# Design review: a minibinder for an Rrf2 family regulator

The target is an Rrf2 family transcriptional regulator from an unclassified Candidatus Omnitrophota bacterium, and the sequence used may represent just one domain. The site is mostly helical, with a few adjoining loops, and mixes hydrophobic, polar and charged side chains.

Target sequence: MKISAKTEYACQALLELALHWPKVEPVQINTIADKHKISLKFLPHILLQLKQFGYVESSRGQKGGYLLAKSPKEISLVDVVTHFNDLKIKGPVQRSKGKVGNVLAAIWEETDQVLLNHLKNINFEDIAQRERKLTKIPMYTI

Starting binder, 75 residues: SMSIAEKAKAVNKRMNELFEEMEALMEKYGGIKYKGGDPDAYEKKASPEDRARLAELDKELSKSAKELEKLMAQE

Folding the sequences together gives this model.
């Protein structure tokens, strides 16, 4: 499976914000860009799209930045990838033109359903927990 | 005719298309690969033609982003 750089950057931005959940201090765009090596040419536009999709909120001013608009438990990986049009959720339409076409079309459809089901079961709290285990980031309390 | 939501979806699709072309141009010079790319390579190595094209795409992306902001203000 190939994911575009835009989708990867969006997921990295959401991961960084999820690592700060449930803190109320906004995360500055430069913090996100520097940590995840995301181009500032693209990151502001990606964050705008994430805000439009309802995943992030922003604040203004010198101390402005970004926060998740909802719990990372409510942000599924499949939904994010779908918003950036990087995954065919329905899979290939049956391309039956004969015996071989019917068998292969069925196999591709089954494969797409396994992929879809896998991605549906991953949310950004799961991703953040995996990241914390690898980096041992302390758990924040309210 | 088109709802605000339908207009926003179209603008997001346009922004995604612009981003993909910008990615391809920058990757031509090794500049926007995920974590392994050199983000400065484009600035140092790009041809005048590719610099001009990227600037045009960047302008169109910024225009589309402003349009998205306007639609969000109407929601």
């Amino acid at each position: 499976m190939k994911i575009s750089a835009k989708t990867e950057y969006a997921c990295q931005a959401l991961l960084e914000l999820a690592l700060h959940w449930p803190k109320v201090e906004p995360v500055q765009i430069n913090t996100i860009a520097d940590k995840h090596k995301i181009s500032l040419k693209f990151l502001p536009h990606i964050l705008l799209q994430l805000k439009q999709f309802g995943y992030v909120e922003s604040s203004r001013g010198q101390k402005g930045g970004y926060l998740l608009a909802k719990s990372p438990k409510e942000i599924s990986l499949v939904d994010v990838v779908t918003h950036f049009n990087d995954l065919k959720i329905k899979g290939p339409v049956q391309r039956s033109k004969g015996k071989v076409g019917n068998v292969l079309a069925a196999i591709w459809e089954e494969t797409d359903q396994v992929l879809l089901n896998h991605l549906k079961n991953i949310n950004f709290e799961d991703i953040a927990q995996r990241e914390r285990k690898l980096t041992k980031i302390p758990m924040y309390t309210i | 005719s088109m709802s605000i939501a339908e207009k926003a979806k179209a603008v997001n699709k346009r922004m995604n298309e612009l981003f993909e072309e910008m990615e391809a141009l920058m990757e031509k010079y090794g500049g926007i690969k995920y974590k392994g790319g050199d983000p400065d390579a484009y600035e140092k190595k790009a041809s005048p033609e590719d610099r001009a094209r990227l600037a045009e795409l960047d302008k169109e992306l910024s225009k589309s982003a402003k349009e998205l902001e306007k639609l969000m203000a109407q929601e």

All structures and binding outcomes here are computed predictions, with no measured affinity behind them.

The binder meets the target through helix 1, the loop that follows it, and helix 3. Every mutation is in the binder, and each variant is built on and compared with the current lead, initially the starting design.

## Helix 3 and the loop

L68H is predicted to weaken binding sharply. The binder's Leu68 rests against target Leu48, Gln49 and Gln52, whereas the histidine variant cannot be placed reliably on the target. A polar, flat ring is probably a poor substitute for a branched aliphatic side chain on this patch.

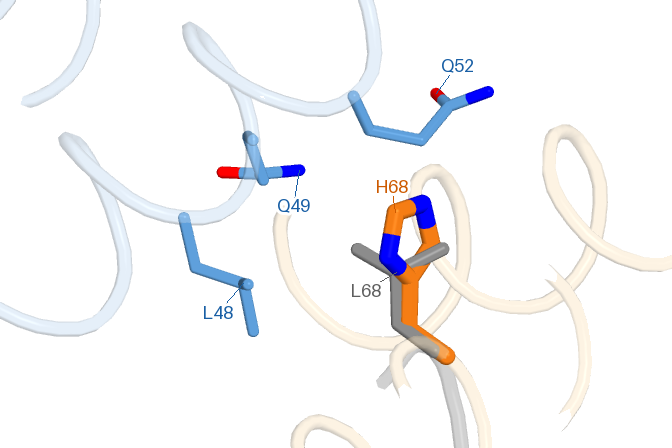
L68H laid onto the earlier pose, with the old side chain in gray, the new one in orange and target Leu48, Gln49 and Gln52 in blue. Dashes in these pictures mark polar contacts in a single prediction; some don't hold up in repeat predictions, and the text doesn't count them.

With M72S, binding is predicted to weaken. Binder Met72 lies across target Leu48, Lys51 and Gln52, but serine only grazes Gln52. Binder Met22 also loses target Lys41. The likely cost is the missing nonpolar reach, since methionine can cover both a leucine and the carbon stems of its polar neighbors.

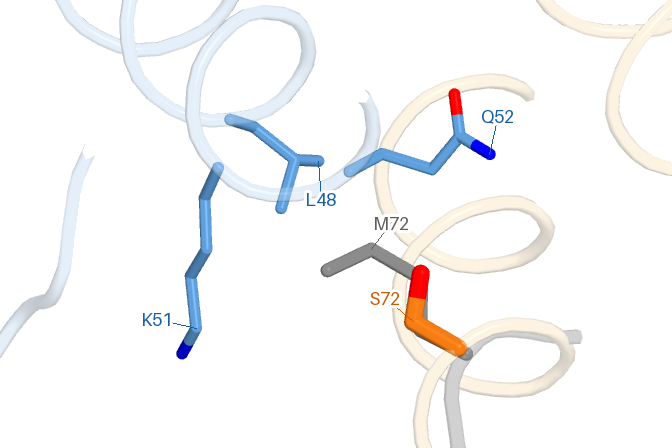
M72S beside target Leu48, Lys51 and Gln52.

Together, K33L and A65S are predicted to strengthen binding, and this variant becomes the current lead. Position 33 only brushes target Tyr9 as either lysine or leucine. Binder Ala65 has marginal contact with target His45 and Leu48, while Ser65 sits against His45 and hydrogen-bonds to it. Binder Met22 again lets go of target Lys41. The new hydrogen bond is a plausible source of the gain, but neither mutation is tested alone.

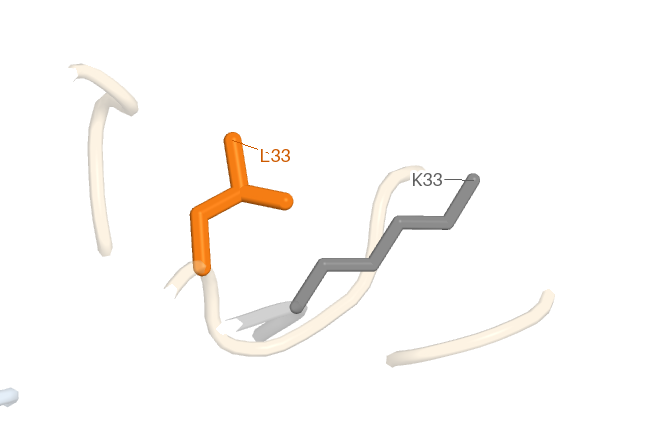
K33L, with no target residue near enough to draw.

K35P leaves predicted binding about the same and is not kept. Neither lysine nor proline makes lasting contact with the target from this loop position, so the charge and backbone flexibility that proline removes appear to matter little.

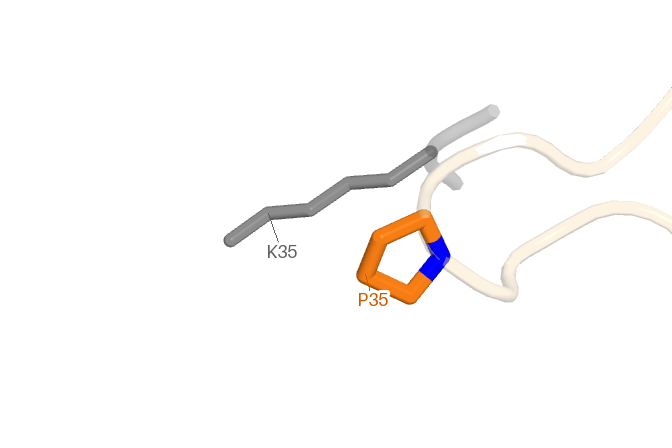
K35P, with no target residue within drawing range.

## Helix 1 and its flanking contacts

The pair F19G and S62Q is predicted to weaken binding greatly. Binder Phe19 nestles among target Lys6, Phe42, His45 and Ile46, and glycine keeps only a trace of the Phe42 contact. Position 62 skims target His45 before and after. Target Lys6 gains hydrogen bonds to binder Asn16 and the Met15 backbone but loses its salt bridge to binder Glu20. An emptied hydrophobic patch and a less stable helix are likely explanations, although the two mutations cannot be separated.

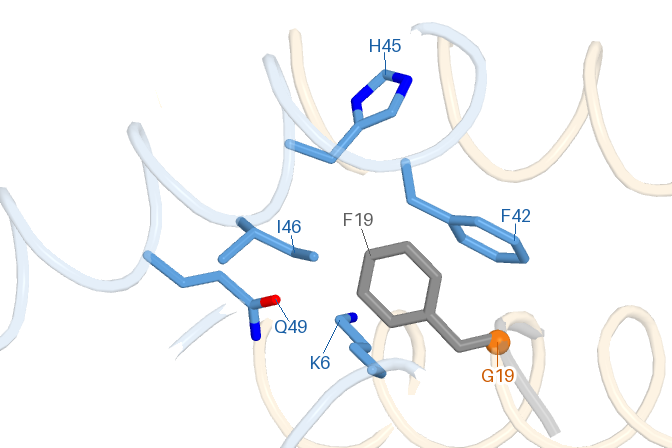
F19G among target Lys6, Phe42, His45, Ile46 and Gln49.

Predicted binding weakens with N16D. Binder Asn16 touches target Lys6 and Phe84 and hydrogen-bonds to Gln49. Aspartate keeps that bond and forms a salt bridge with Lys6, but loses Phe84. Meanwhile, binder Glu20 gives up its own bridge to Lys6, and binder Ile32 leaves target Tyr9. The new ion pair thus seems merely to replace an existing one, while putting a charge where a neutral amide sat comfortably beside an aromatic ring.

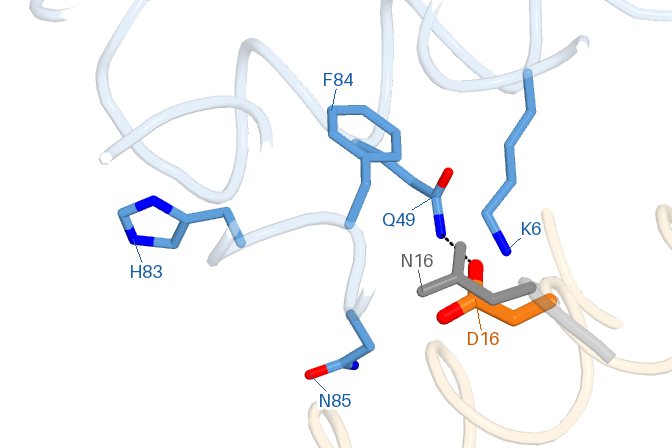
N16D with target Lys6, Gln49, His83, Phe84 and Asn85.

E23N is also predicted to weaken binding. Binder Glu23 lies against target Ala5 and hydrogen-bonds to its backbone, whereas the shorter asparagine hardly reaches Ala5 or Phe42. Binder Asn16 loses target Phe84 and binder Glu20 loses its salt bridge, though binder Met22 regains target Lys41. Backbone NH groups near the start of a helix are good partners for a carboxylate, so both length and charge may count here.

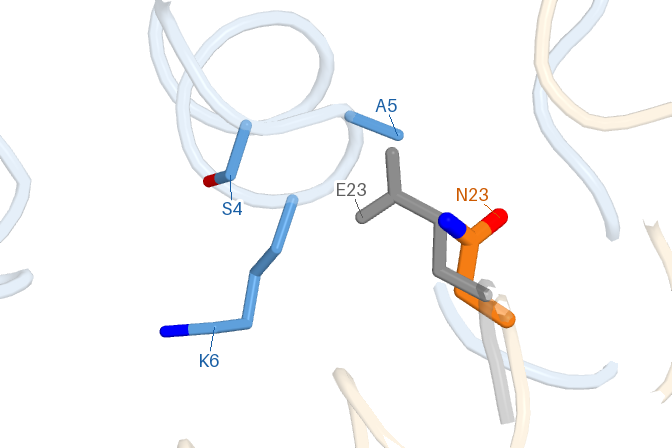
E23N next to target Ser4, Ala5 and Lys6.

Combining M15G with Y34F is predicted to weaken binding markedly. Binder Met15 covers target His45 and Gln49, while glycine only grazes His45. Binder Tyr34, which has no stable target contact in the current lead, becomes a phenylalanine that rests on target Tyr9. Elsewhere, binder Asn12 loses target Gln52 and Phe53, and binder Asn16 loses Phe84 while gaining a hydrogen bond to Lys6. Removing Met15 may loosen this stretch of helix 1, but the variant does not isolate that effect.

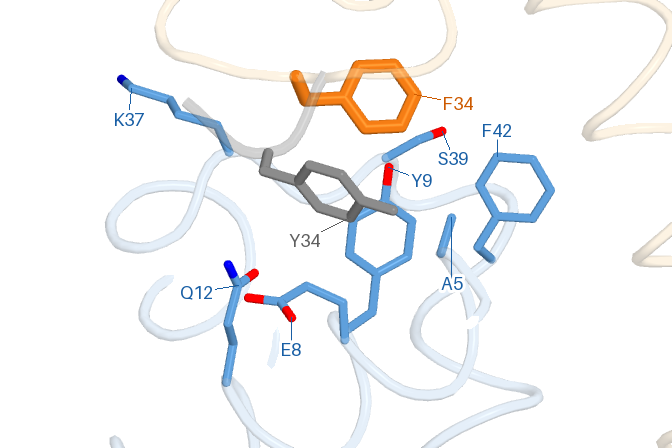
Y34F with target Ala5, Glu8, Tyr9, Gln12, Lys37, Ser39 and Phe42.

E75Y makes no appreciable difference to predicted binding and is dropped. At the binder's C-terminus, glutamate and tyrosine both just brush target Gln52, so the aromatic ring apparently finds little surface to cover.

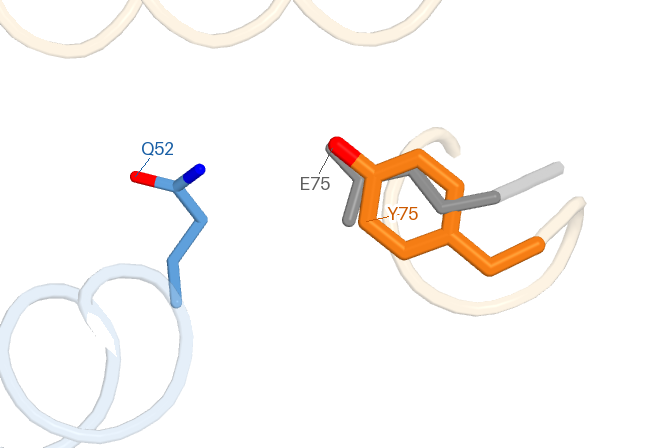
E75Y near target Gln52.

For M15F with I32V, binding is predicted to weaken substantially. The pose shifts, and binder Phe15 contacts target Phe42 and His45 where methionine contacted His45 and Gln49. Binder Ile32 rests on target Tyr9 and Phe42, but the smaller valine holds neither. Binder Asn12 again loses target Gln52 and Phe53. A rigid ring could be displacing the helix, a shorter side chain could be releasing the loop, or both.

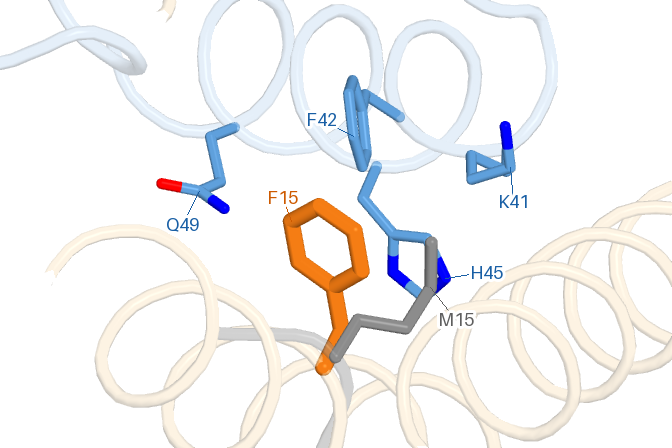
M15F, with the old binder laid onto the new pose, beside target Lys41, Phe42, His45 and Gln49.

## Helix 2 and the neighboring loop

Y34F paired with Y42R has little effect on predicted binding, and the current lead stays. Binder Phe34 now touches target Lys37, while arginine loses the faint contact that binder Tyr42 had with target Lys41. Binder Met26, Ile32 and Pro39 lose contacts with target Phe42, Tyr9 and Ser39, respectively, so this edge seems able to rearrange at little cost. The tolerance of Y34F here also suggests that M15G was the more damaging half of the earlier pair.

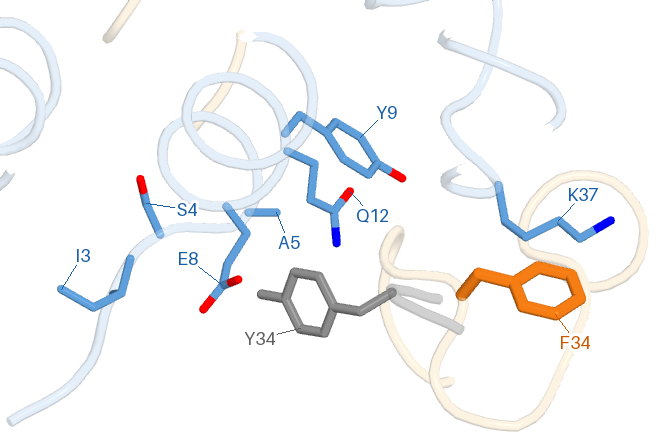
Y34F with target Ile3, Ser4, Ala5, Glu8, Tyr9, Gln12 and Lys37.

Predicted binding is essentially unchanged by E43Q, which is not carried forward. Binder Glu43 forms a salt bridge with target Lys41, and glutamine keeps only a glancing contact. Ion pairs at an interface rim often contribute little because water competes for both charges, which may be the case here.

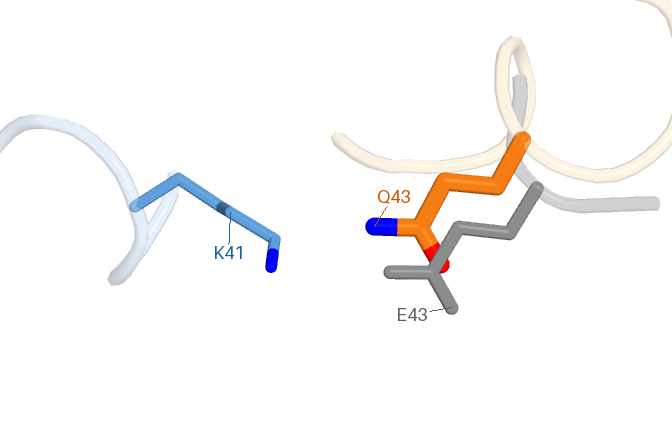
E43Q beside target Lys41.

## Across helices 1 and 3

K13I and L68Y together are predicted to weaken binding severely. The variant has no dependable pose, so its contacts cannot be read. In the current lead, binder Lys13 only skims target Asn85, whereas binder Leu68 is seated on target Leu48, Gln49 and Gln52. Given the result with L68H alone, a ring at position 68 is the stronger suspect, although K13I may contribute.

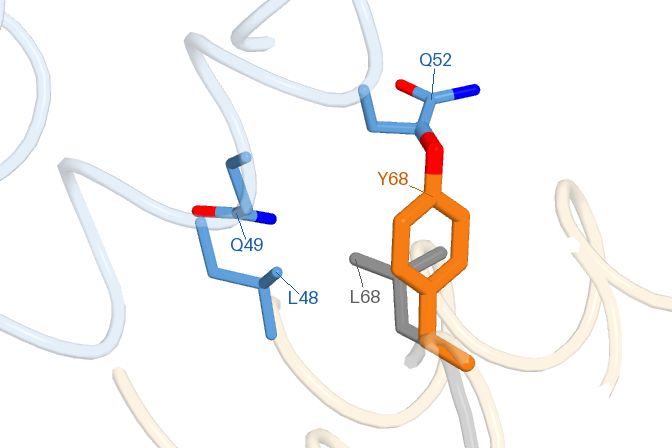
L68Y with target Leu48, Gln49 and Gln52.

L61D is predicted to weaken binding. Binder Leu61 leans on target His45, and aspartate keeps that contact while adding a hydrogen bond. Further away, binder Phe19 trades target Ile46 for Ala5, and target Lys6 exchanges its salt bridge with binder Glu20 for hydrogen bonds to Asn16 and the Met15 backbone. The added bonds probably cannot repay the cost of partly burying a charge and disturbing the packing of helix 1.

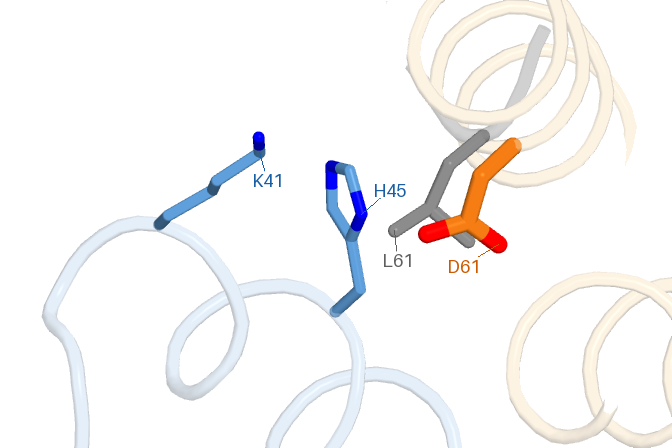
L61D near target Lys41 and His45.

The charge reversal E20K leaves predicted binding roughly level and is set aside. Binder Glu20 forms a salt bridge with target Lys6 but also sits near the like-charged Asp86, and lysine engages neither. Binder Asn16 gains a hydrogen bond to Lys6, and binder Met15 loses target His45. Attraction and repulsion may have been canceling, which cautions against blaming earlier setbacks on this salt bridge alone.

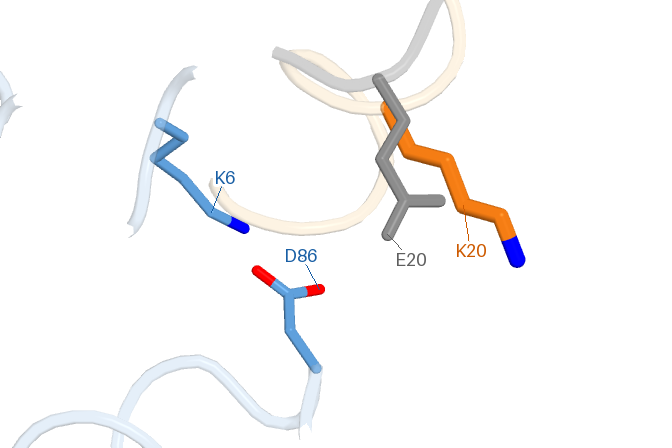
E20K with target Lys6 and Asp86.

F19M is predicted to strengthen binding, making this variant the current lead. Methionine retains the phenylalanine's contacts with target Lys6, Phe42 and Ile46 but not His45, and binder Glu20 now lies against Lys6. The contacts alone do not clearly explain the gain. A flexible chain may fit the patch better than a rigid ring, while still providing the nonpolar bulk that glycine lacks.

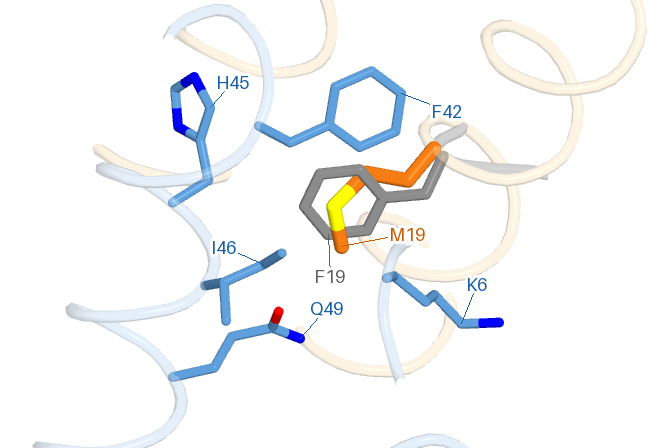
F19M among target Lys6, Phe42, His45, Ile46 and Gln49.

N12D with E69Y is predicted to weaken binding drastically. Binder Asn12 hydrogen-bonds to target Gln49 and Gln52 and rests on Phe53, and binder Glu69 touches target Leu48. The variant yields no trustworthy pose. Aspartate lacks asparagine's side-chain hydrogen-bond donor and tyrosine could crowd Leu48, so either mutation might be responsible.

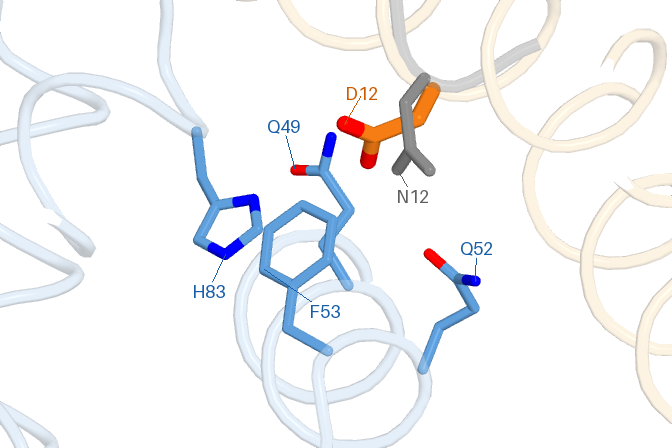
N12D laid onto the earlier pose, with target Gln49, Gln52, Phe53 and His83.

## The end of helix 1 and the loop

With M26Y, predicted binding hardly moves, so binder Met26 stays. Both side chains contact target Phe42, suggesting that there is room for either shape. Binder Ile32 loses its contacts with target Ala5 and Tyr9, including a backbone hydrogen bond, without an evident net penalty.

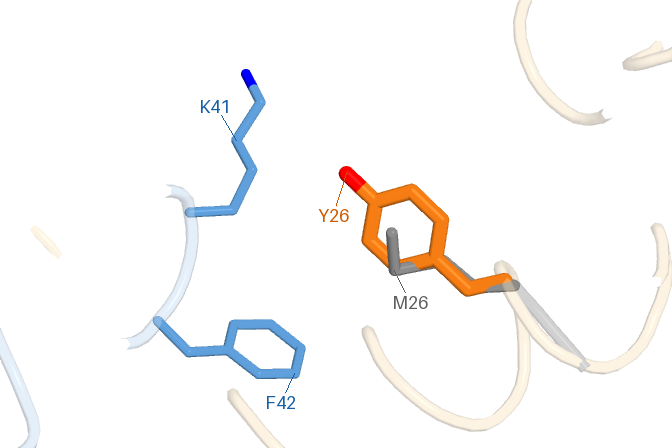
M26Y beside target Lys41 and Phe42.

K35P, now on the lead that carries Met19, is again neutral for predicted binding and is not adopted. Neither residue engages the target steadily. Neighboring binder Tyr34 picks up target Lys37, apparently too small a change to register.

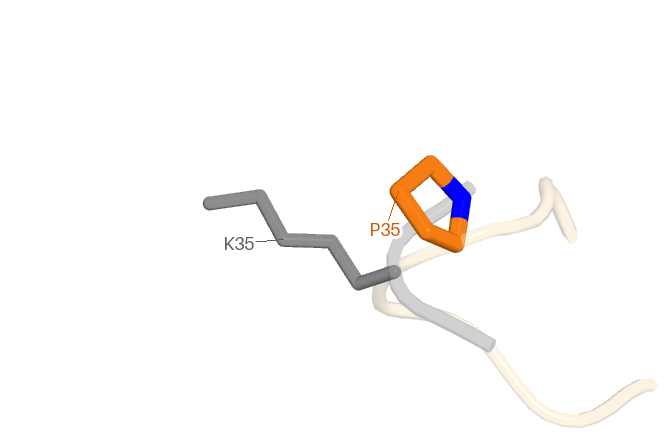
K35P, with no target residue close enough to show.

## The interface as a whole

The best design overall carries F19M, K33L and A65S. It is predicted to bind more strongly than the starting design, and its interface is modeled with confidence. In this model, binder Leu33 lies against target Ala5, Glu8 and Tyr9, so it may contribute more than its first faint contact suggested.

Final binder: SMSIAEKAKAVNKRMNELMEEMEALMEKYGGILYKGGDPDAYEKKASPEDRARLAELDKELSKSSKELEKLMAQE

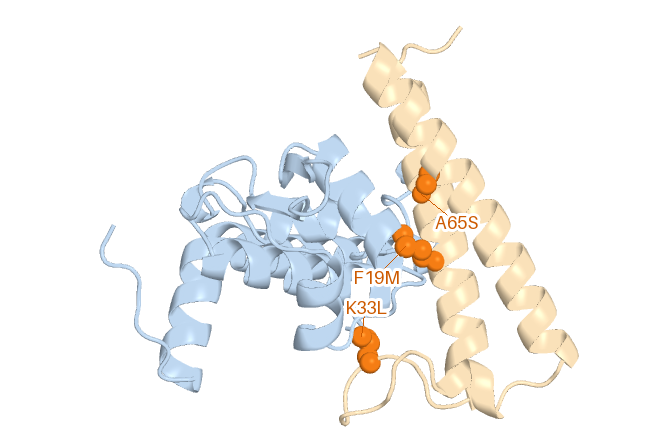
The final complex, with the target in pale blue, the binder in pale orange and the side chains that differ from the start as orange spheres.

The predictions favor nonpolar, non-aromatic side chains along the target helix that runs from Phe42 to Phe53. On the binder, that means Met19 against target Lys6, Phe42 and Ile46, Leu61 on His45, and Leu68 and Met72 around Leu48 and Gln52. Binder Met15, over target His45 and Gln49, probably belongs in this group, though it was changed only in pairs.

The favored polar contacts are a neutral amide at binder position 16 for target Gln49 and a glutamate at 23 that reaches the target's Ala5 backbone. On less direct evidence, binder Asn12 is worth keeping for target Gln49 and Gln52, as is Ser65 for target His45, together with Leu33.

Binder positions 20, 26, 34, 35, 42, 43 and 75 appear tolerant of the mutations tried and offer no predicted gain. The predictions argue against rings at 68, aspartate at 16 or 61, shortened side chains at 23 or 72 and, from paired mutations, glycine at 15 or 19. Above all, they favor preserving close nonpolar packing over trading it for an extra hydrogen bond or salt bridge.